Designing a helical minibinder for a bacterial HU protein

The target, an HU family DNA-binding protein from an unclassified Rhodanobacter, posed a problem of mixed chemistry. Its site set nonpolar side chains among acidic and basic ones, and covering such a surface means pulling water away from charged groups. All structures and outcomes described here were computed rather than measured, and real binding may differ.

Target sequence: MDKQELIKAVQKVTGYNHEDVRRIASCVFDVVAEALAAGDAVTIRNFGQFTVREVSGRTTKDIGTGRLRWNTDSIVPVFRPSKPFKLLVREGWGTVKGRAGA

Starting binder, with 92 residues and two helices facing the site: DIAEIVITLAKTLFKVFIKRKKRLKKQIKKVKKEGGGDKKEAKKVVKKIRKQLRRPRRMYRKHMKSLLKVLKRRGGKSSKEVPELIAFLRAA

The predicted pose of the binder on its target:
Amino acid sequence: MDKQELIKAVQKVTGYNHEDVRRIASCVFDVVAEALAAGDAVTIRNFGQFTVREVSGRTTKDIGTGRLRWNTDSIVPVFRPSKPFKLLVREGWGTVKGRAGA
Amino acid sequence: DIAEIVITLAKTLFKVFIKRKKRLKKQIKKVKKEGGGDKKEAKKVVKKIRKQLRRPRRMYRKHMKSLLKVLKRRGGKSSKEVPELIAFLRAA
Repeated sequence: MDKQELIKAVQKVTGYNHEDVRRIASCVFDVVAEALAAGDAVTIRNFGQFTVREVSGRTTKDIGTGRLRWNTDSIVPVFRPSKPFKLLVREGWGTVKGRAGA
Repeated sequence: DIAEIVITLAKTLFKVFIKRKKRLKKQIKKVKKEGGGDKKEAKKVVKKIRKQLRRPRRMYRKHMKSLLKVLKRRGGKSSKEVPELIAFLRAA
């Protein structure tokens, strides 16, 4: 399932105008990205938290010049699922997988 | 209600953009203070930092314009919300 299919599913469930749903949904994803870039976390109750983690940078030698090049510490976006979200997903897998032979 | 969702998103976009802008202004102030004796080099770094705001501002304006189209499709039902969004566009 990609972004377009997700938006279509939301459109079917809500009954709202297709373009309005697309505009709002696209904005939501970009708001999350911009919030993380600005140093904020995004917490969605019963779903999870979007945040960033620092990954240690490394000093490497530039092959072309021989100069030391400082690879910046990376800022990596991460998603931390909430407990209710994890349980919901587990239940779906347990129901589907455990019942397939019965 | 869609109009309420749009206004909430616009307020959030504004808060996030302003926070990014304030963070860059703090970086600029720090560079000027620590750059002490080499004002030319500090000026170059400040210019680089200011360029970092170009993409966030463009994205902010893009989404504010997009959300305004959602409100305008609703006509009179969103008459109070349209001026608020226009004000957000003027802020950037």

Each round was compared with the running best, initially this starting binder.

1. The substitutions V70L and R73M fell in the binder's second helix. Val70 had rested against target Asp20 and Arg23, while Arg73 touched Asn17 and formed a salt bridge with Asp20. The binder's predicted grip was loosened. Leu70 met target Asp20 and Ile24, but Met73 found no lasting partner. Losing the charge pair probably hurt, even though binder Arg74 took over the bridge.

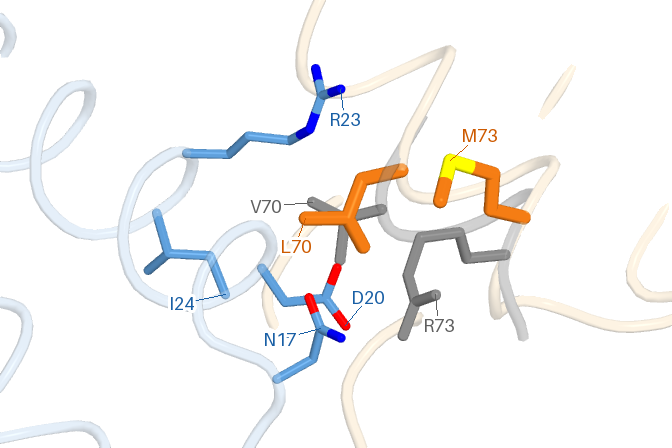
V70L and R73M near target Asn17, Asp20, Arg23 and Ile24, with old side chains gray, new ones orange and target residues blue. Each close-up shows one of several predicted models, with close polar atoms joined by dashes; the text counts only contacts that most of the models share.

2. L67P and K69I replaced a leucine that grazed target Ile24 and Cys27 and a lysine lying against the like-charged target Arg23. This sequence was predicted to bind far more loosely, and it could not be placed reliably on the target. Proline lacks the backbone hydrogen that a helix needs, making L67P the likelier cause, though it was not tested alone.

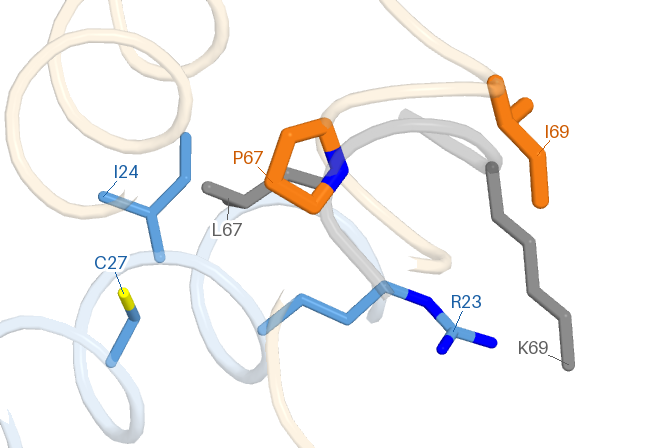
L67P and K69I, laid onto the earlier pose, beside target Arg23, Ile24 and Cys27.

3. In the first helix, I2W and K19N replaced an isoleucine touching target Tyr16 and a lysine salt-bridged to target Asp40. The expected effect on affinity was detrimental. Trp2 still met Tyr16, but the shorter, neutral Asn19 hardly reached Asp40, suggesting that the lost charge pair mattered.

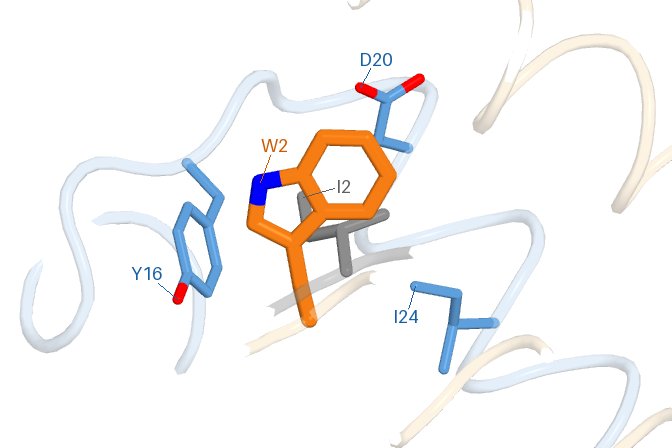
I2W with target Tyr16, Asp20 and Ile24.

4. The binder was altered by L13I and M59Q. Leu13 had contacted target Cys27 and Val31, and Met59 had lain across Asp30 and Glu34. The modelled grip weakened. Ile13 kept only Val31, Gln59 merely brushed Glu34, and binder His63 moved its hydrogen bond from Asp30 to Glu34. Methionine may have covered the carbon portions of these acidic side chains better than polar glutamine could.

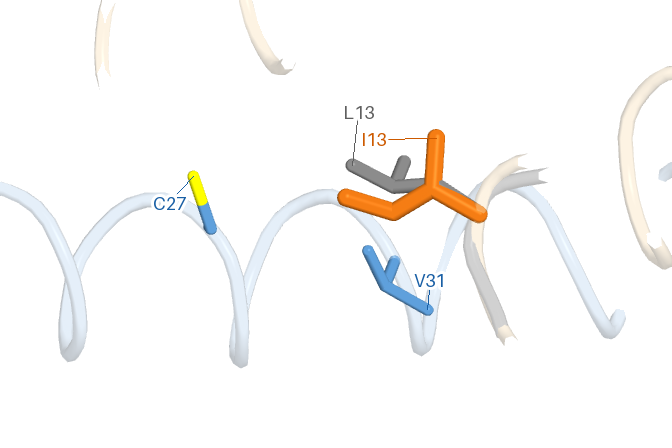
L13I beside target Cys27 and Val31.

5. K19I and R73P replaced the binder's salt-bridge partners for target Asp40 and Asp20, respectively. The resulting sequence was predicted to bind more loosely. Ile19 only grazed target Ala38, and Pro73 made no lasting contact. Binder Arg74 again paired with Asp20, apparently without making up for the lost charges or any helix distortion from proline.

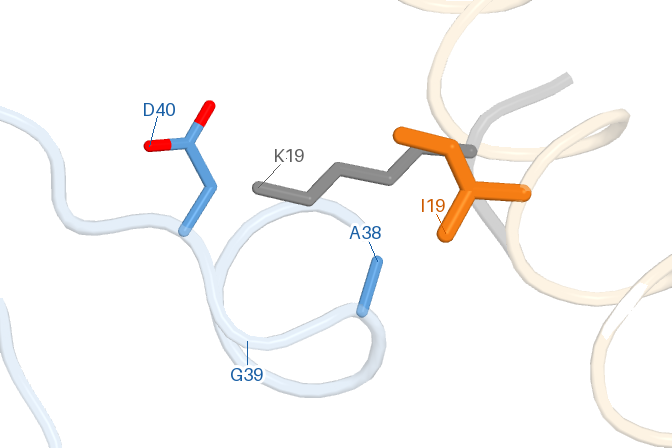
K19I near target Ala38, Gly39 and Asp40.

6. D1S changed the binder's first residue, which had no stable contact, and R73Q changed the arginine that met target Asn17 and Asp20. The computed effect on affinity was unfavorable. Ser1 remained uninvolved, while Gln73 only brushed target Asp20 and Arg23. Since position 1 lay outside the interface, this pointed more directly to the value of the charge at 73.

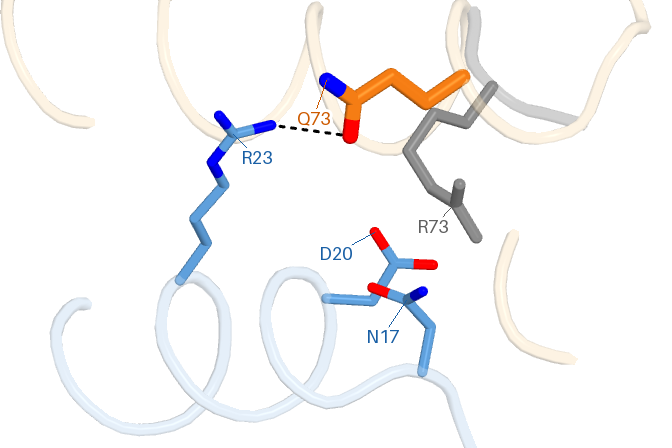
R73Q with target Asn17, Asp20 and Arg23.

7. P56S and S66D both lay in the second helix, where Pro56 had skimmed target Glu34 and Ser66 had hydrogen-bonded to target Arg23. The predicted grip was tightened, and this design became the running best. Ser56 hydrogen-bonded to Glu34, and Asp66 formed a salt bridge with Arg23. Better polar pairing and the removal of a helical proline could each have contributed.

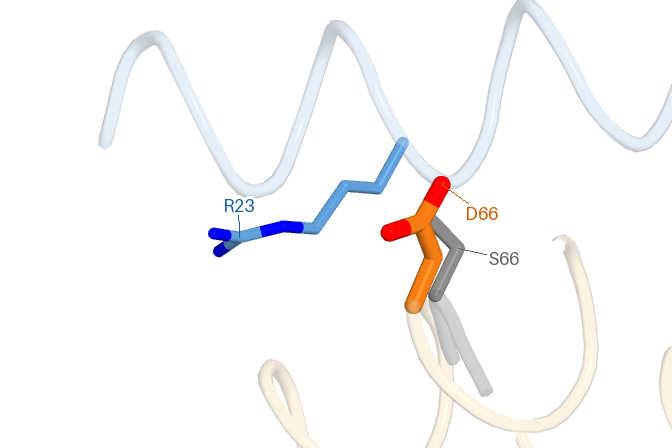
S66D beside target Arg23.

8. L13A shortened a leucine now touching only target Val31, and V70I enlarged the valine against target Asp20 and Arg23. This sequence was expected to bind more tightly, and both substitutions were carried forward in the new running best. Ala13 scarcely touched Val31, whereas Ile70 kept valine's partners and added target Ile24. That nonpolar contact offered a plausible explanation, although the smaller residue at 13 may also have helped the helices settle.

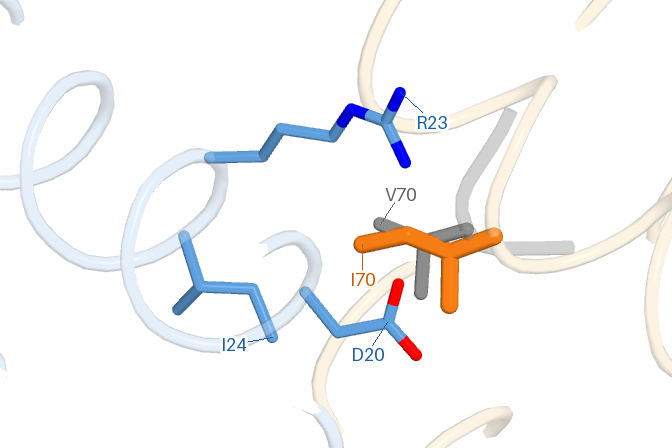
V70I with target Asp20, Arg23 and Ile24.

9. L9M was combined with K19N. Leu9 had sat against target Ile24, Cys27 and Val28, and Lys19 had touched Ala38 and paired with Asp40. The predicted effect on affinity was detrimental. Met9 lost Val28, and Asn19 offered Asp40 a hydrogen bond in place of a salt bridge. Either change could have been costly, and the result agreed with the earlier replacements of Lys19.

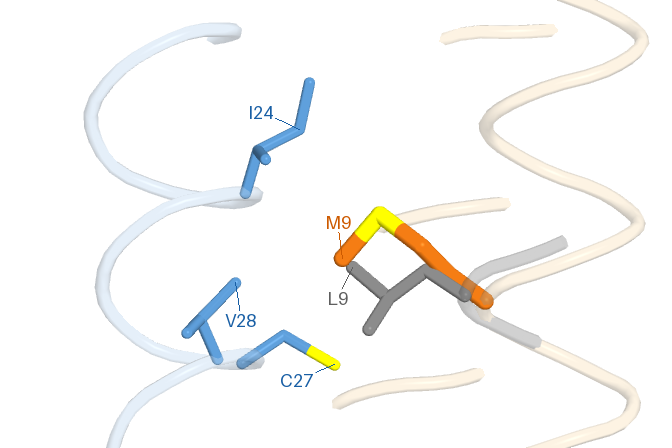
L9M against target Ile24, Cys27 and Val28.

10. K39P and K62R altered second-helix lysines that had no persistent contact with the target. The modelled grip stayed about as it was, and the running best was retained. Neither new residue engaged the target. Proline was presumably tolerated here because it lay near the start of the helix, away from the interface.

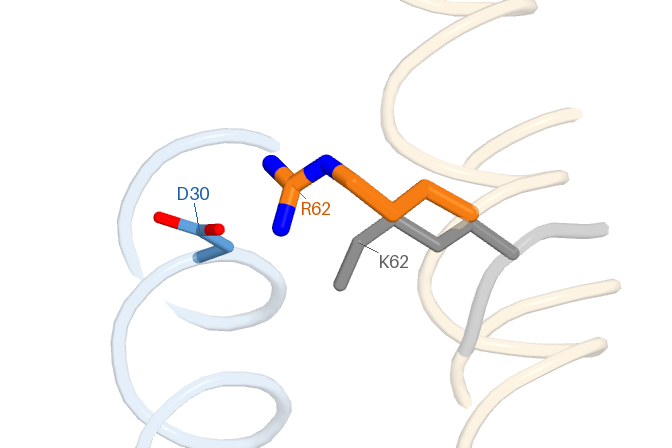
K62R near target Asp30.

11. K11R, in the first helix, and V45A, in the second, also replaced residues without lasting target contacts. The sequence was predicted to bind with essentially unchanged tightness and was not adopted. Both positions stayed uninvolved, and although binder Val6 regained contact with target Ile24, this brought no evident benefit.

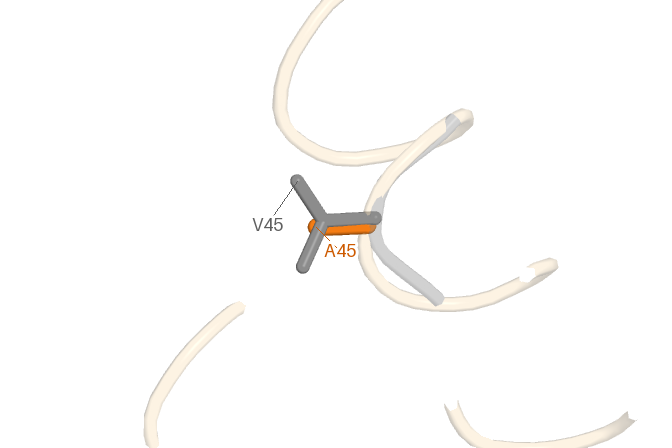
V45A, with no target residue close enough to be drawn.

12. K30R and G35L changed the far end of the first helix, where neither old residue had engaged the target. Little effect on affinity was expected, and neither was kept. Yet Arg30 hydrogen-bonded to the backbone of target Gly57 and touched Trp70, Leu35 met target Leu68, and binder Asp38 paired with target Arg67. The contacts did not explain why this added patch yielded no gain.

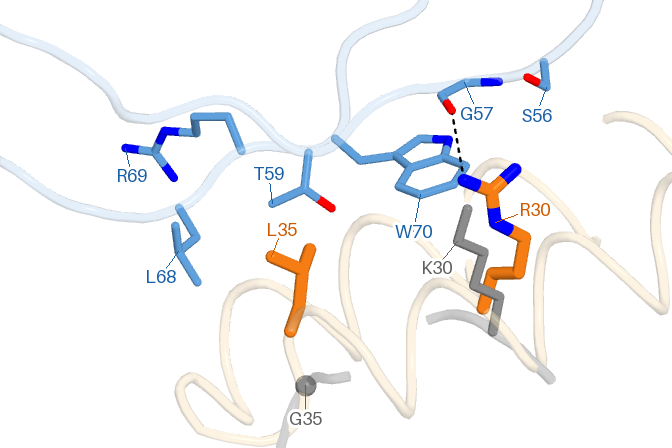
K30R and G35L, with the old binder laid onto the new pose, near target Gly57, Thr59, Leu68 and Trp70.

13. The binder was altered by M59Q and D66M. Met59 had covered target Asp30 and Glu34, and Asp66 lay against target Arg23, though without a steady salt bridge in the running best. The predicted grip was greatly loosened. Gln59 kept only Asp30, while Met66 still touched Arg23 but offered no opposite charge. Reduced packing and lost electrostatic attraction may have compounded each other.

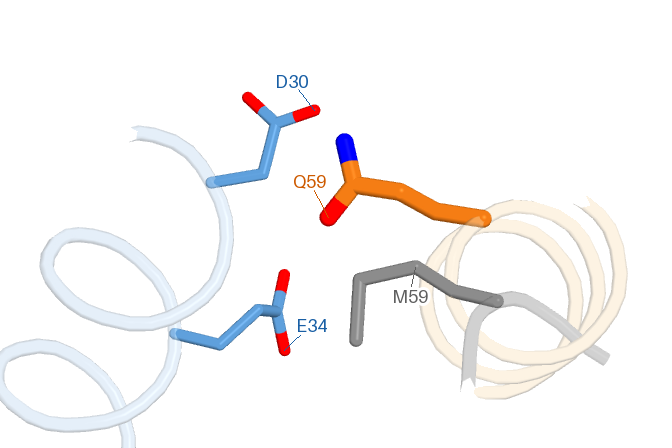
M59Q beside target Asp30 and Glu34.

14. V16A shortened a valine resting on target Glu34 and Ala35, and L67F enlarged the leucine grazing target Ile24 and Cys27. This sequence was computed to bind more loosely. Phe67 made fuller contact with the same partners, but Ala16 only skimmed the surface. The lost packing at 16 may have outweighed any gain, or the aromatic ring may have been too bulky.

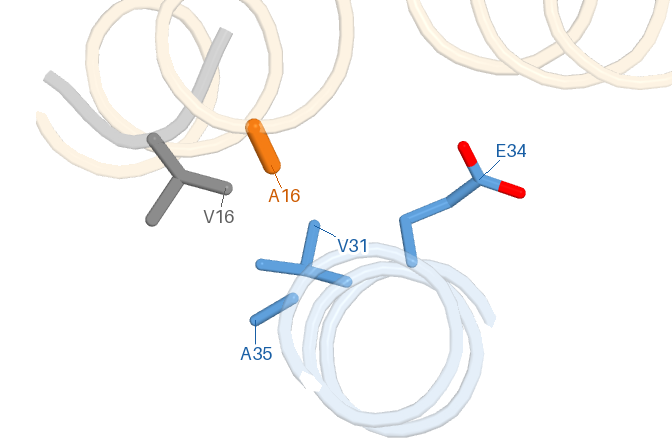
V16A near target Val31, Glu34 and Ala35.

15. S56R replaced the serine hydrogen-bonded to target Glu34, and K69E reversed the charge beside target Arg23. No appreciable effect on affinity was predicted, so the running best stood. Arg56 formed a salt bridge with Glu34, Glu69 hardly touched Arg23, and binder Asp66 recovered its bridge to that arginine. The contacts alone did not account for the lack of gain, though exposed charge pairs often contribute little.

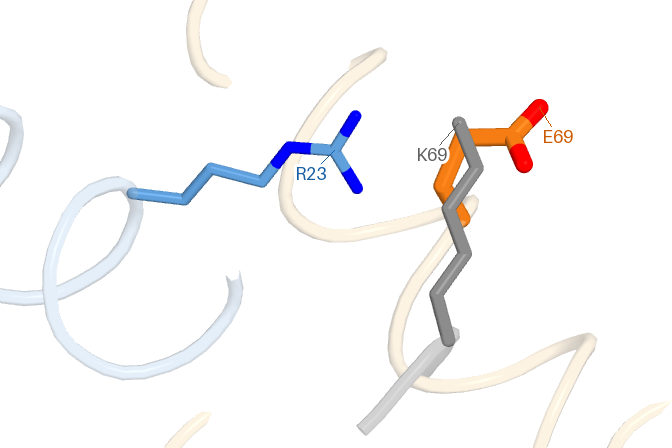
K69E beside target Arg23.

16. R23L changed the binder's own Arg23, which touched target Ala38, and I70A shortened the isoleucine against target Asp20, Arg23 and Ile24. The modelled grip was loosened. Leu23 preserved the Ala38 contact, whereas Ala70 retained only Asp20. Lost packing at 70 was the likelier cause, although the substitutions were not separated.

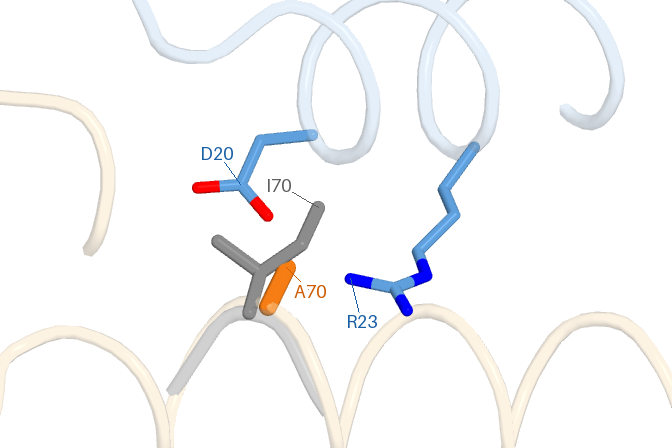
I70A, with the old binder laid onto the new pose, near target Asp20 and Arg23.

The best design overall came from round 8 and carried L13A, P56S, S66D and V70I. It was predicted to bind far better than the starting binder, with a confidently modelled interface.

Final sequence: DIAEIVITLAKTAFKVFIKRKKRLKKQIKKVKKEGGGDKKEAKKVVKKIRKQLRRSRRMYRKHMKDLLKILKRRGGKSSKEVPELIAFLRAA

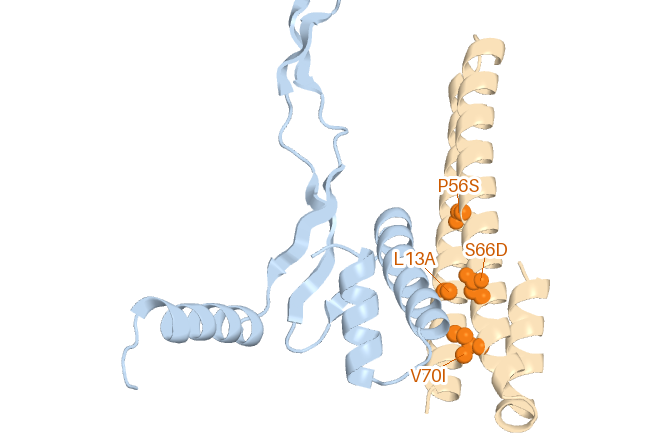
The final complex, with the target pale blue, the binder pale orange and side chains that differ from the start shown as orange spheres.

For this target, the predictions favored nonpolar packing flanked by complementary charges. The packing came from binder Leu9 on target Ile24, Cys27 and Val28, Val16 on Glu34 and Ala35, Met59 across Asp30 and Glu34, and Ile70 reaching Ile24. Alanine sufficed at binder position 13. The favored charges were binder Lys19 facing target Asp40, Arg73 facing Asp20, and Asp66 beside Arg23, with Ser56 offering a hydrogen bond to Glu34. Binder Arg20 on target Glu34 and His63 on Asp30 also supported the interface but were never varied.

Because substitutions came in pairs, these individual preferences remained inferences. The predictions argued against neutral residues at binder positions 19, 66 and 73, alanine at 16 or 70, glutamine at 59, and proline in the contacting stretch of the second helix. Adding contacts beyond the main site brought no predicted advantage.